Editing a nanobody against a Bacillales DUF1292 protein

The target was a DUF1292 domain-containing protein from Bacillales, possibly one domain of it, with this sequence: MNETYRETSGLTEAFGPDLILEDERGHEEHYRVVTEMEIDQQHYAVLRLHGDPDEEAFLFRVVPDGDGFIVEDVEDDDEWERAAEVYRQIVCRH

The starting binder was this nanobody: QVQLVESGGGLVQAGGSLRLSCAASGFIDNVWRMEWYRQAPGKEREGVAYIRGDGHGTRYADSVKGRFTISRDNAKNTVYLQMNSLKPEDTAVYYCNVVSRLSINEFYDYWGQGTQVTVSA

A model of the two together, with the target as the first chain:
Amino acid sequence: MNETYRETSGLTEAFGPDLILEDERGHEEHYRVVTEMEIDQQHYAVLRLHGDPDEEAFLFRVVPDGDGFIVEDVEDDDEWERAAEVYRQIVCRH
Amino acid sequence: QVQLVESGGGLVQAGGSLRLSCAASGFIDNVWRMEWYRQAPGKEREGVAYIRGDGHGTRYADSVKGRFTISRDNAKNTVYLQMNSLKPEDTAVYYCNVVSRLSINEFYDYWGQGTQVTVSA
């Protein structure tokens, strides 16, 4: 199946490139938005953990929620693979 | 800590060939992708070739298609770049990169320190 994608900037434009997200326990983690993309009308973002020398990367689905957003786990391996492939194609073009 | 070590770089005449190797110092689990990048002096890093962790796909930059071949040996966690018909514009430091999927959303890039390739006219 061919996938349509585009690089986007909705989170960055609305909130800037630096985000603070809370985990289930209310702990705040600082992230930087590396890449945003839309694949088949679904929004994804790649975030890196800010301040960590190794800067682990995270791929989330981004869903609008009122005036803001929530991030969701991409638990389905096929969905994750498609989004990750798009991300790497974007990175390789740079 | 697992480290990637590139080798096989050197000085070669235009039209010549080199084979780069990238070996991991230990086991890397859940490899999703292995890639080669290069950086010429004064330029930004650029992607050269990649191969999927499952072995079912390769991709090449337009500037190297038909001349370079990426391959891997999963048993040894080693990725190779065969470079044929080399041109002076291929002169760069070549880096290998391995992407591992750590968990549901989390992944990590491993990077080598690079190996110099110099192609003389």

The site combined a helical face of the target, carrying Asp77, Trp80, Glu81, Glu85, Tyr87 and Arg88, with a strand running from Ala57 to Phe60. The binder's CDR1 and CDR2 met the helical face, while CDR3 also paired with the strand. Residues are numbered sequentially along each chain, not by an antibody scheme. All structures and binding effects here were computed, not measured. Each variant was built on the best design so far, the incumbent, and compared with it.

We begin with Asn105→Arg and Phe107→Tyr in CDR3, together predicted to bind far worse. Both original residues had made backbone hydrogen bonds to the target's strand, and Phe107 had nestled against the target's Val46, Phe58, Trp80 and Tyr87. The variant could not be placed reliably. A long charged side chain or an added hydroxyl may have fitted poorly there.

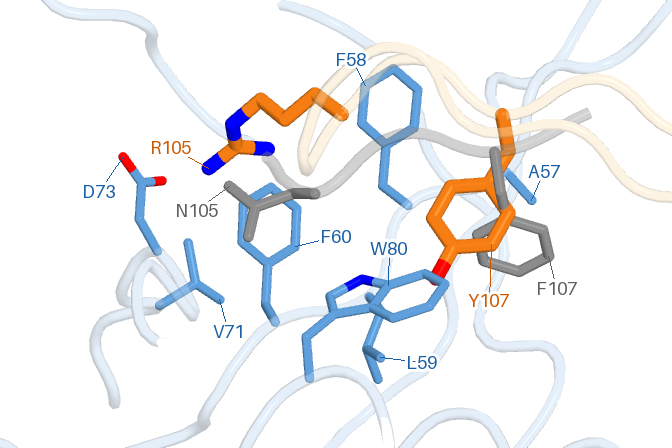
Asn105→Arg and Phe107→Tyr laid onto the earlier pose near target Ala57 to Phe60, Asp73 and Trp80, with old side chains gray, new ones orange and target residues blue. Only one of the repeated predictions is pictured each time, with dashes for its possible hydrogen bonds; the discussion ignores those that don't recur across predictions.

Tyr50→Trp with Glu106→Arg was predicted to bind worse. Tyr50, in CDR2, had hydrogen bonded to the target's Glu85, and Glu106 had lain against its Glu56 and Phe58. Removing the like-charge pairing with Glu56 looks attractive on paper, but no dependable pose emerged to explain the result.

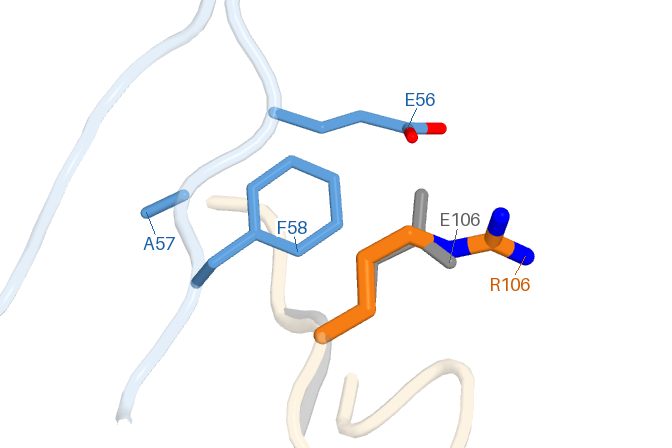
Glu106→Arg beside target Glu56, Ala57 and Phe58.

For Phe107→Thr with Asp109→Asn, the prediction was much worse binding. Threonine lacks the ring that had filled the target's hydrophobic patch, and asparagine lacks the charge that had bridged to its Arg48 and Arg88. Either loss could have mattered, though the variant's placement was uncertain.

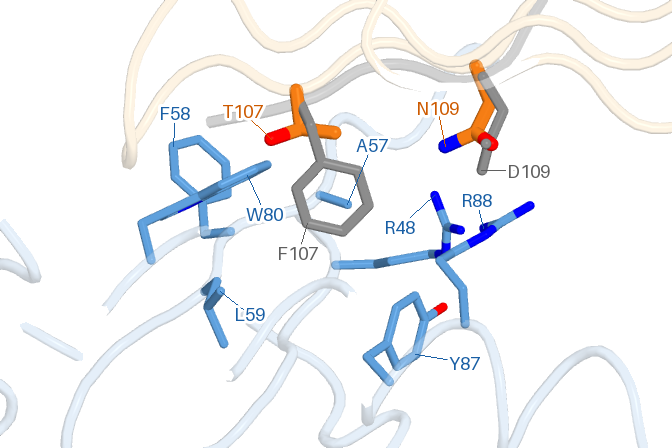
Phe107→Thr and Asp109→Asn laid onto the earlier pose, with target Arg48, Phe58, Trp80, Tyr87 and Arg88.

Val99→Trp, in CDR3, left predicted binding about the same. Valine had only grazed the target's Arg88, whereas tryptophan rested against both Tyr87 and Arg88. Hydrogen bonds appeared elsewhere, but the binder's Asn105 loosened its hold around target Asp73 and Val74, so gains and losses may have cancelled. The starting design remained the incumbent.

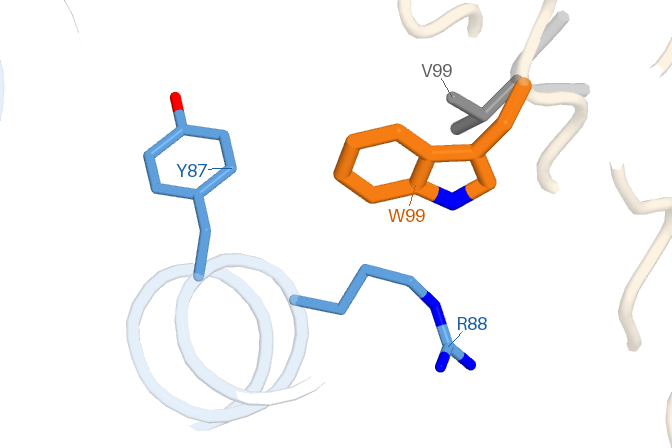
Val99→Trp beside target Tyr87 and Arg88.

Next came Ile104→Pro and Glu106→Arg, which were predicted to bind worse. Ile104 had touched the target's Glu75 and made a backbone hydrogen bond to its Trp80. Proline restricts a backbone and might have distorted the loop, but without a trustworthy pose it cannot be separated from the charge reversal.

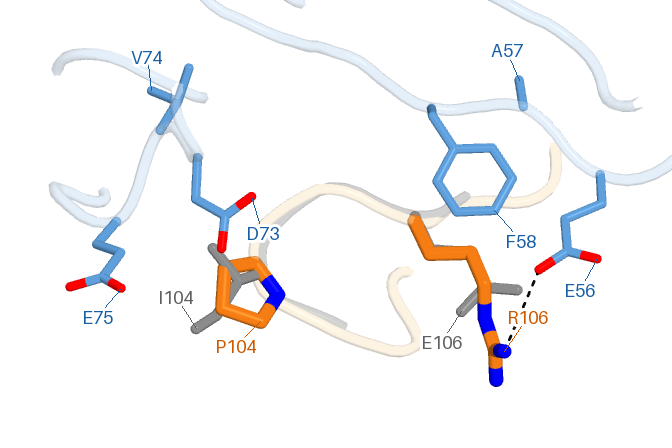
Ile104→Pro and Glu106→Arg near target Glu56, Phe58, Asp73 and Glu75.

Tyr50→Phe with Tyr108→Arg was predicted to bind better, and became the incumbent. Phe50 gave up the hydrogen bond to the target's Glu85. In CDR3, Tyr108 had leaned on the target's Asp54 and Glu56; arginine stayed against Glu56 and hydrogen bonded to the backbone of Asp54. A positive charge plausibly suited this acidic loop, although neither edit was tested alone, and binder residues 104 and 105 lost some contacts.

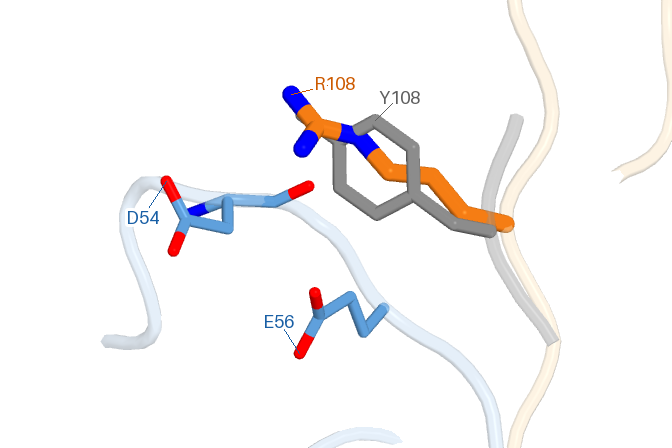
Tyr108→Arg beside target Asp54 and Glu56.

Predicted binding was far worse with Phe50→Leu and Glu106→Pro. Phe50 had hardly reached the target, while Glu106 sat between the two residues that paired with the target's strand. That makes proline the more natural suspect, but no convincing pose was available to check.

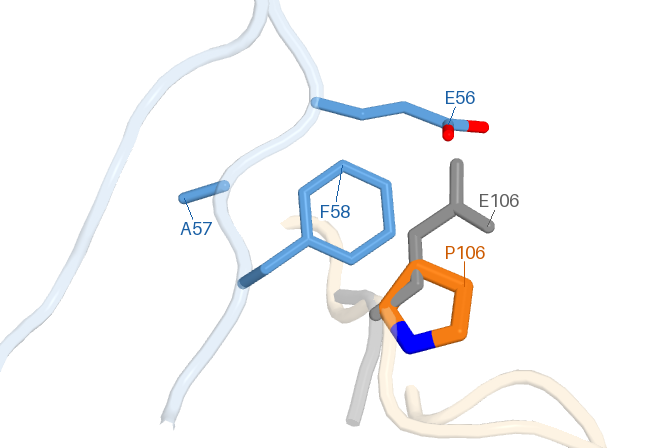
Glu106→Pro beside target Glu56, Ala57 and Phe58.

The variant carrying Ile104→Lys and Asn105→Met was predicted to bind worse. Ile104 had rested on the target's Asp73 and Glu75, and Asn105 had touched Phe60 and hydrogen bonded to Asp73. Lysine might seem a good partner for those acids, yet this pair of long, flexible side chains gave no reliable placement.

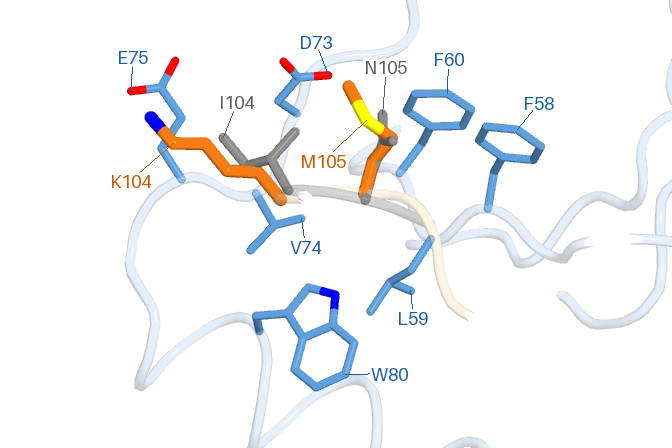
Ile104→Lys and Asn105→Met near target Leu59, Phe60, Asp73 and Glu75.

Asp109→Ala, on its own, was predicted to bind worse. The aspartate had formed a salt bridge with the target's Arg88, which alanine scarcely reached. This single edit suggests that the negative charge was contributing.

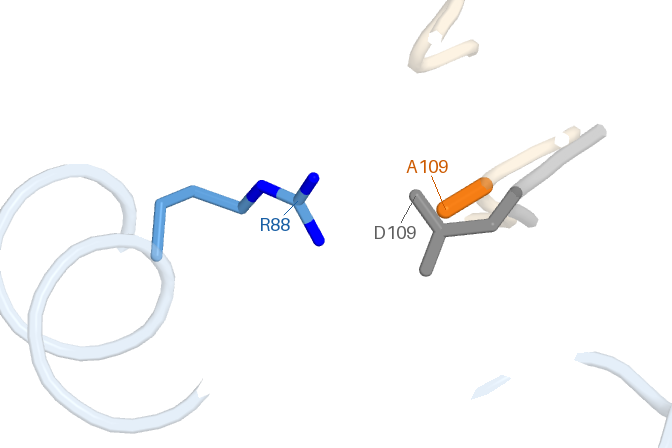
Asp109→Ala beside target Arg88.

Gly47→Gln with Leu102→Ile made no clear difference to predicted binding, and neither was kept. Framework position 47 only brushed the target's Cys92 before and after, and in CDR3 isoleucine lay against the target's Glu56 just as leucine had.

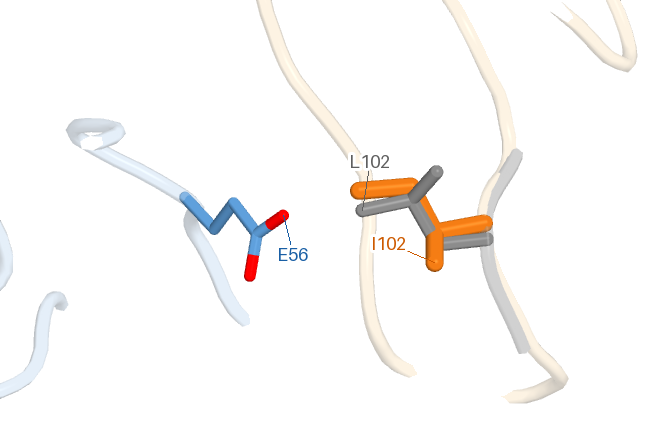
Leu102→Ile beside target Glu56.

Ile104→Leu and Glu106→Pro together were predicted to bind worse. Leucine is a modest change of shape beside the target's Asp73 and Glu75, whereas proline again constrained the stretch running along its strand. The pose was too uncertain to show which mattered.

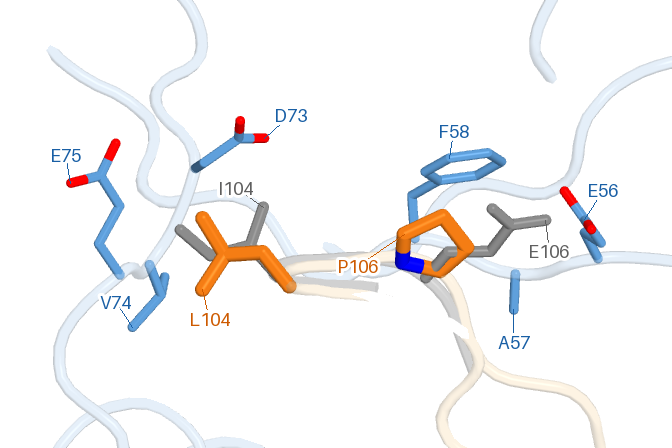
Ile104→Leu and Glu106→Pro near target Glu56, Phe58, Asp73 and Glu75.

With Asn97→Ser and Val99→Ile, both in CDR3, the design was predicted to bind better, and it took over as incumbent. Serine preserved the hydrogen bond to the target's Arg88, and isoleucine pressed against that arginine where valine had fallen short. The binder's Arg108 also gained a salt bridge to target Asp54. The pair may have fitted Arg88 more snugly, though added contact alone had not sufficed with Trp99.

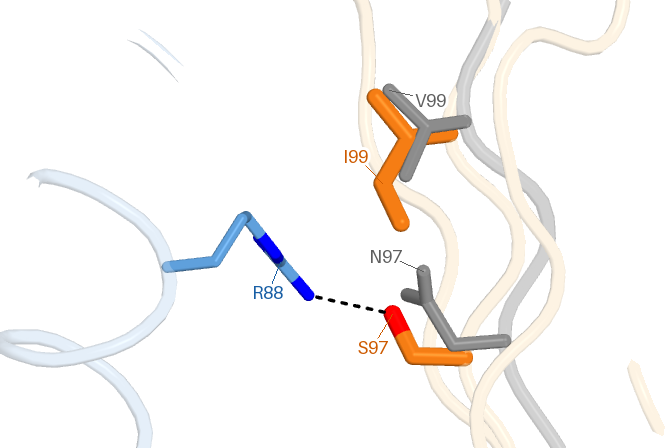
Asn97→Ser and Val99→Ile around target Arg88.

Phe107→Leu with Arg108→Phe was predicted to bind worse. Leucine kept the backbone bond to the target's Ala57 and still met Trp80 and Tyr87, but no longer packed against Val46 or Leu59. Phe108 forfeited the salt bridges to target Asp54 and Glu56. Lost hydrophobic filling and lost charge pairing could each have contributed, despite new contacts elsewhere.

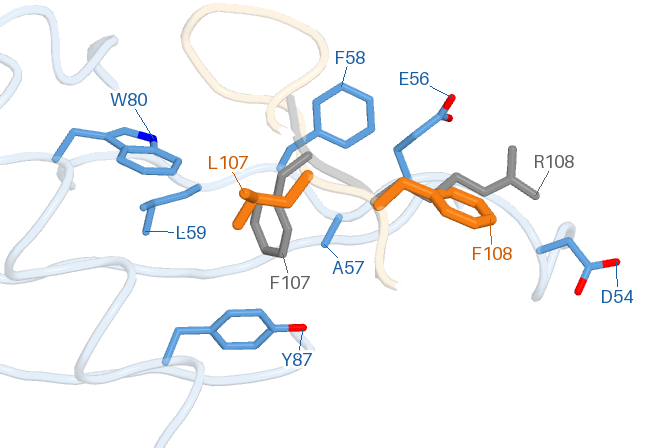
Phe107→Leu and Arg108→Phe with target Asp54, Glu56, Leu59, Trp80 and Tyr87.

Glu106→Pro, now alone, was predicted to bind far worse. Residue 106 moved from the target's Glu56 and Phe58 over to Tyr87 and Val91, and neighboring Asn105 lost both its backbone bond to target Leu59 and its contact with Phe60. Proline apparently disrupted the strand pairing, which could also account for the earlier variants containing this edit.

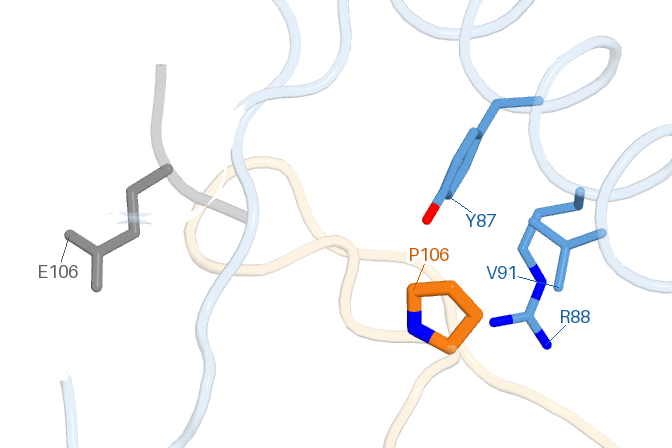
Glu106→Pro, with the old binder laid onto the new pose, near target Tyr87, Arg88 and Val91.

Gly47→Ser and Ser97→Glu gave a design predicted to bind much worse. Position 47 remained marginal. Glu97 turned the hydrogen bond to the target's Arg88 into a salt bridge, but the binder's Glu35 lost its own bridge to that arginine, and its Arg59 and Arg108 lost theirs to target Glu85 and Asp54. The new acid may have displaced an existing partner instead of adding one.

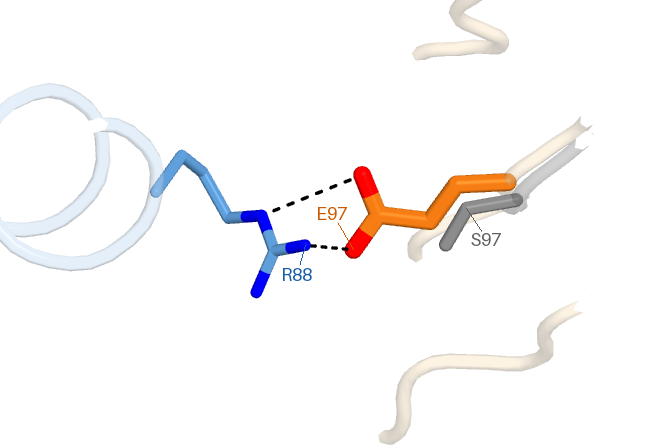
Ser97→Glu beside target Arg88.

Arg101→Phe with Glu106→Gln was predicted to bind far worse. In CDR3, Phe101 still lay on the target's Trp80 but could not keep the salt bridge to Asp77. Gln106 replaced the like-charge encounter with target Glu56 by a hydrogen bond, while the binder's Phe107 slipped off target Leu59. The missing salt bridge is a plausible cause, though it was not isolated.

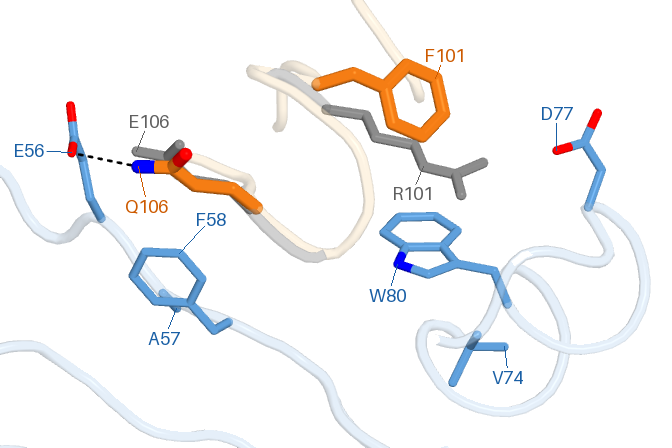
Arg101→Phe and Glu106→Gln with target Glu56, Phe58, Asp77 and Trp80.

Asn105→Ala was predicted to bind better and became the incumbent. Alanine retained the backbone bond to the target's Leu59 and the contact with Phe60, while the hydrogen bond to Asp73 disappeared, as did the bridge from binder Arg59 to target Glu85. These contacts do not explain the gain. Perhaps a small side chain sat more easily against the strand, which would fit the results of the arginine and methionine variants.

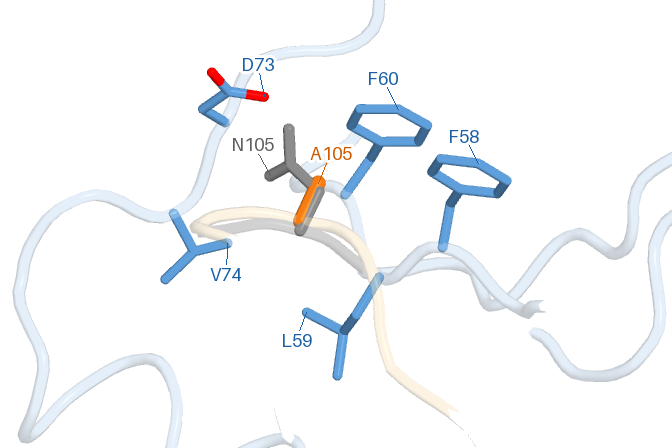
Asn105→Ala beside target Leu59, Phe60 and Asp73.

Ala105→Asn with Asp109→Ala was predicted to bind worse. Asparagine restored the hydrogen bond to the target's Asp73, but Ala109 lost the salt bridges to its Arg48 and Arg88. The result agreed with the earlier single edits at both positions, and the incumbent stood.

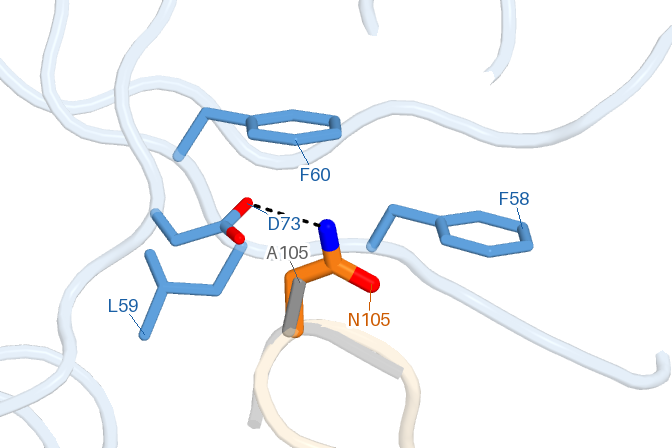
Ala105→Asn beside target Leu59, Phe60 and Asp73.

The best design therefore carried Tyr50→Phe, Asn97→Ser, Val99→Ile, Asn105→Ala and Tyr108→Arg. It was predicted to bind far better than the start, with moderate confidence in its modelled interface.

Its sequence was: QVQLVESGGGLVQAGGSLRLSCAASGFIDNVWRMEWYRQAPGKEREGVAFIRGDGHGTRYADSVKGRFTISRDNAKNTVYLQMNSLKPEDTAVYYCSVISRLSIAEFRDYWGQGTQVTVSA

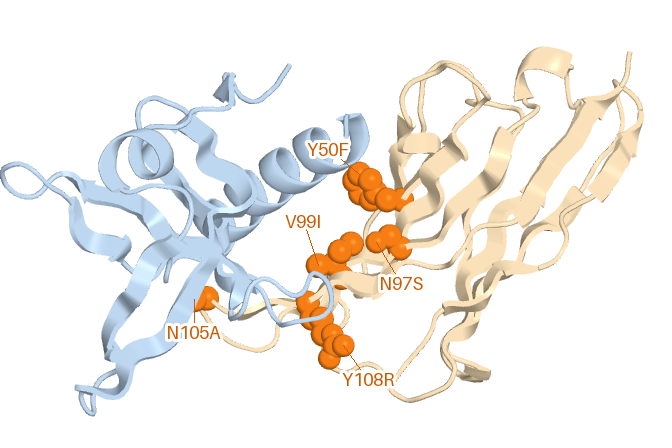
The final complex, with the target pale blue, the binder pale orange and side chains that differ from the start as orange spheres.

So what does this target want? The predictions favor a CDR3 that pairs its backbone with the target's Ala57 and Leu59, with a small residue at binder position 105 and phenylalanine at 107 filling the patch around target Val46, Trp80 and Tyr87. They favor surrounding the target's Arg88 with acids at binder positions 35 and 109, a small polar residue at 97 and isoleucine at 99. They also favor arginines facing the target's acids: binder 101 toward Asp77 and 108 toward the Asp54 loop. Binder Trp32, Arg33 and Arg52 met the helical face in the final model but were never edited.

The clearest things to avoid, by these predictions, are proline at binder position 106 and removal of the acid at 109. On the weaker evidence of paired edits, the predictions also disfavor long side chains at 105, replacing Ile104 or Phe107, and crowding the target's Arg88 with an acid at 97. Even Glu106, despite its like-charged neighbor on the target, was never replaced in a variant predicted to bind better.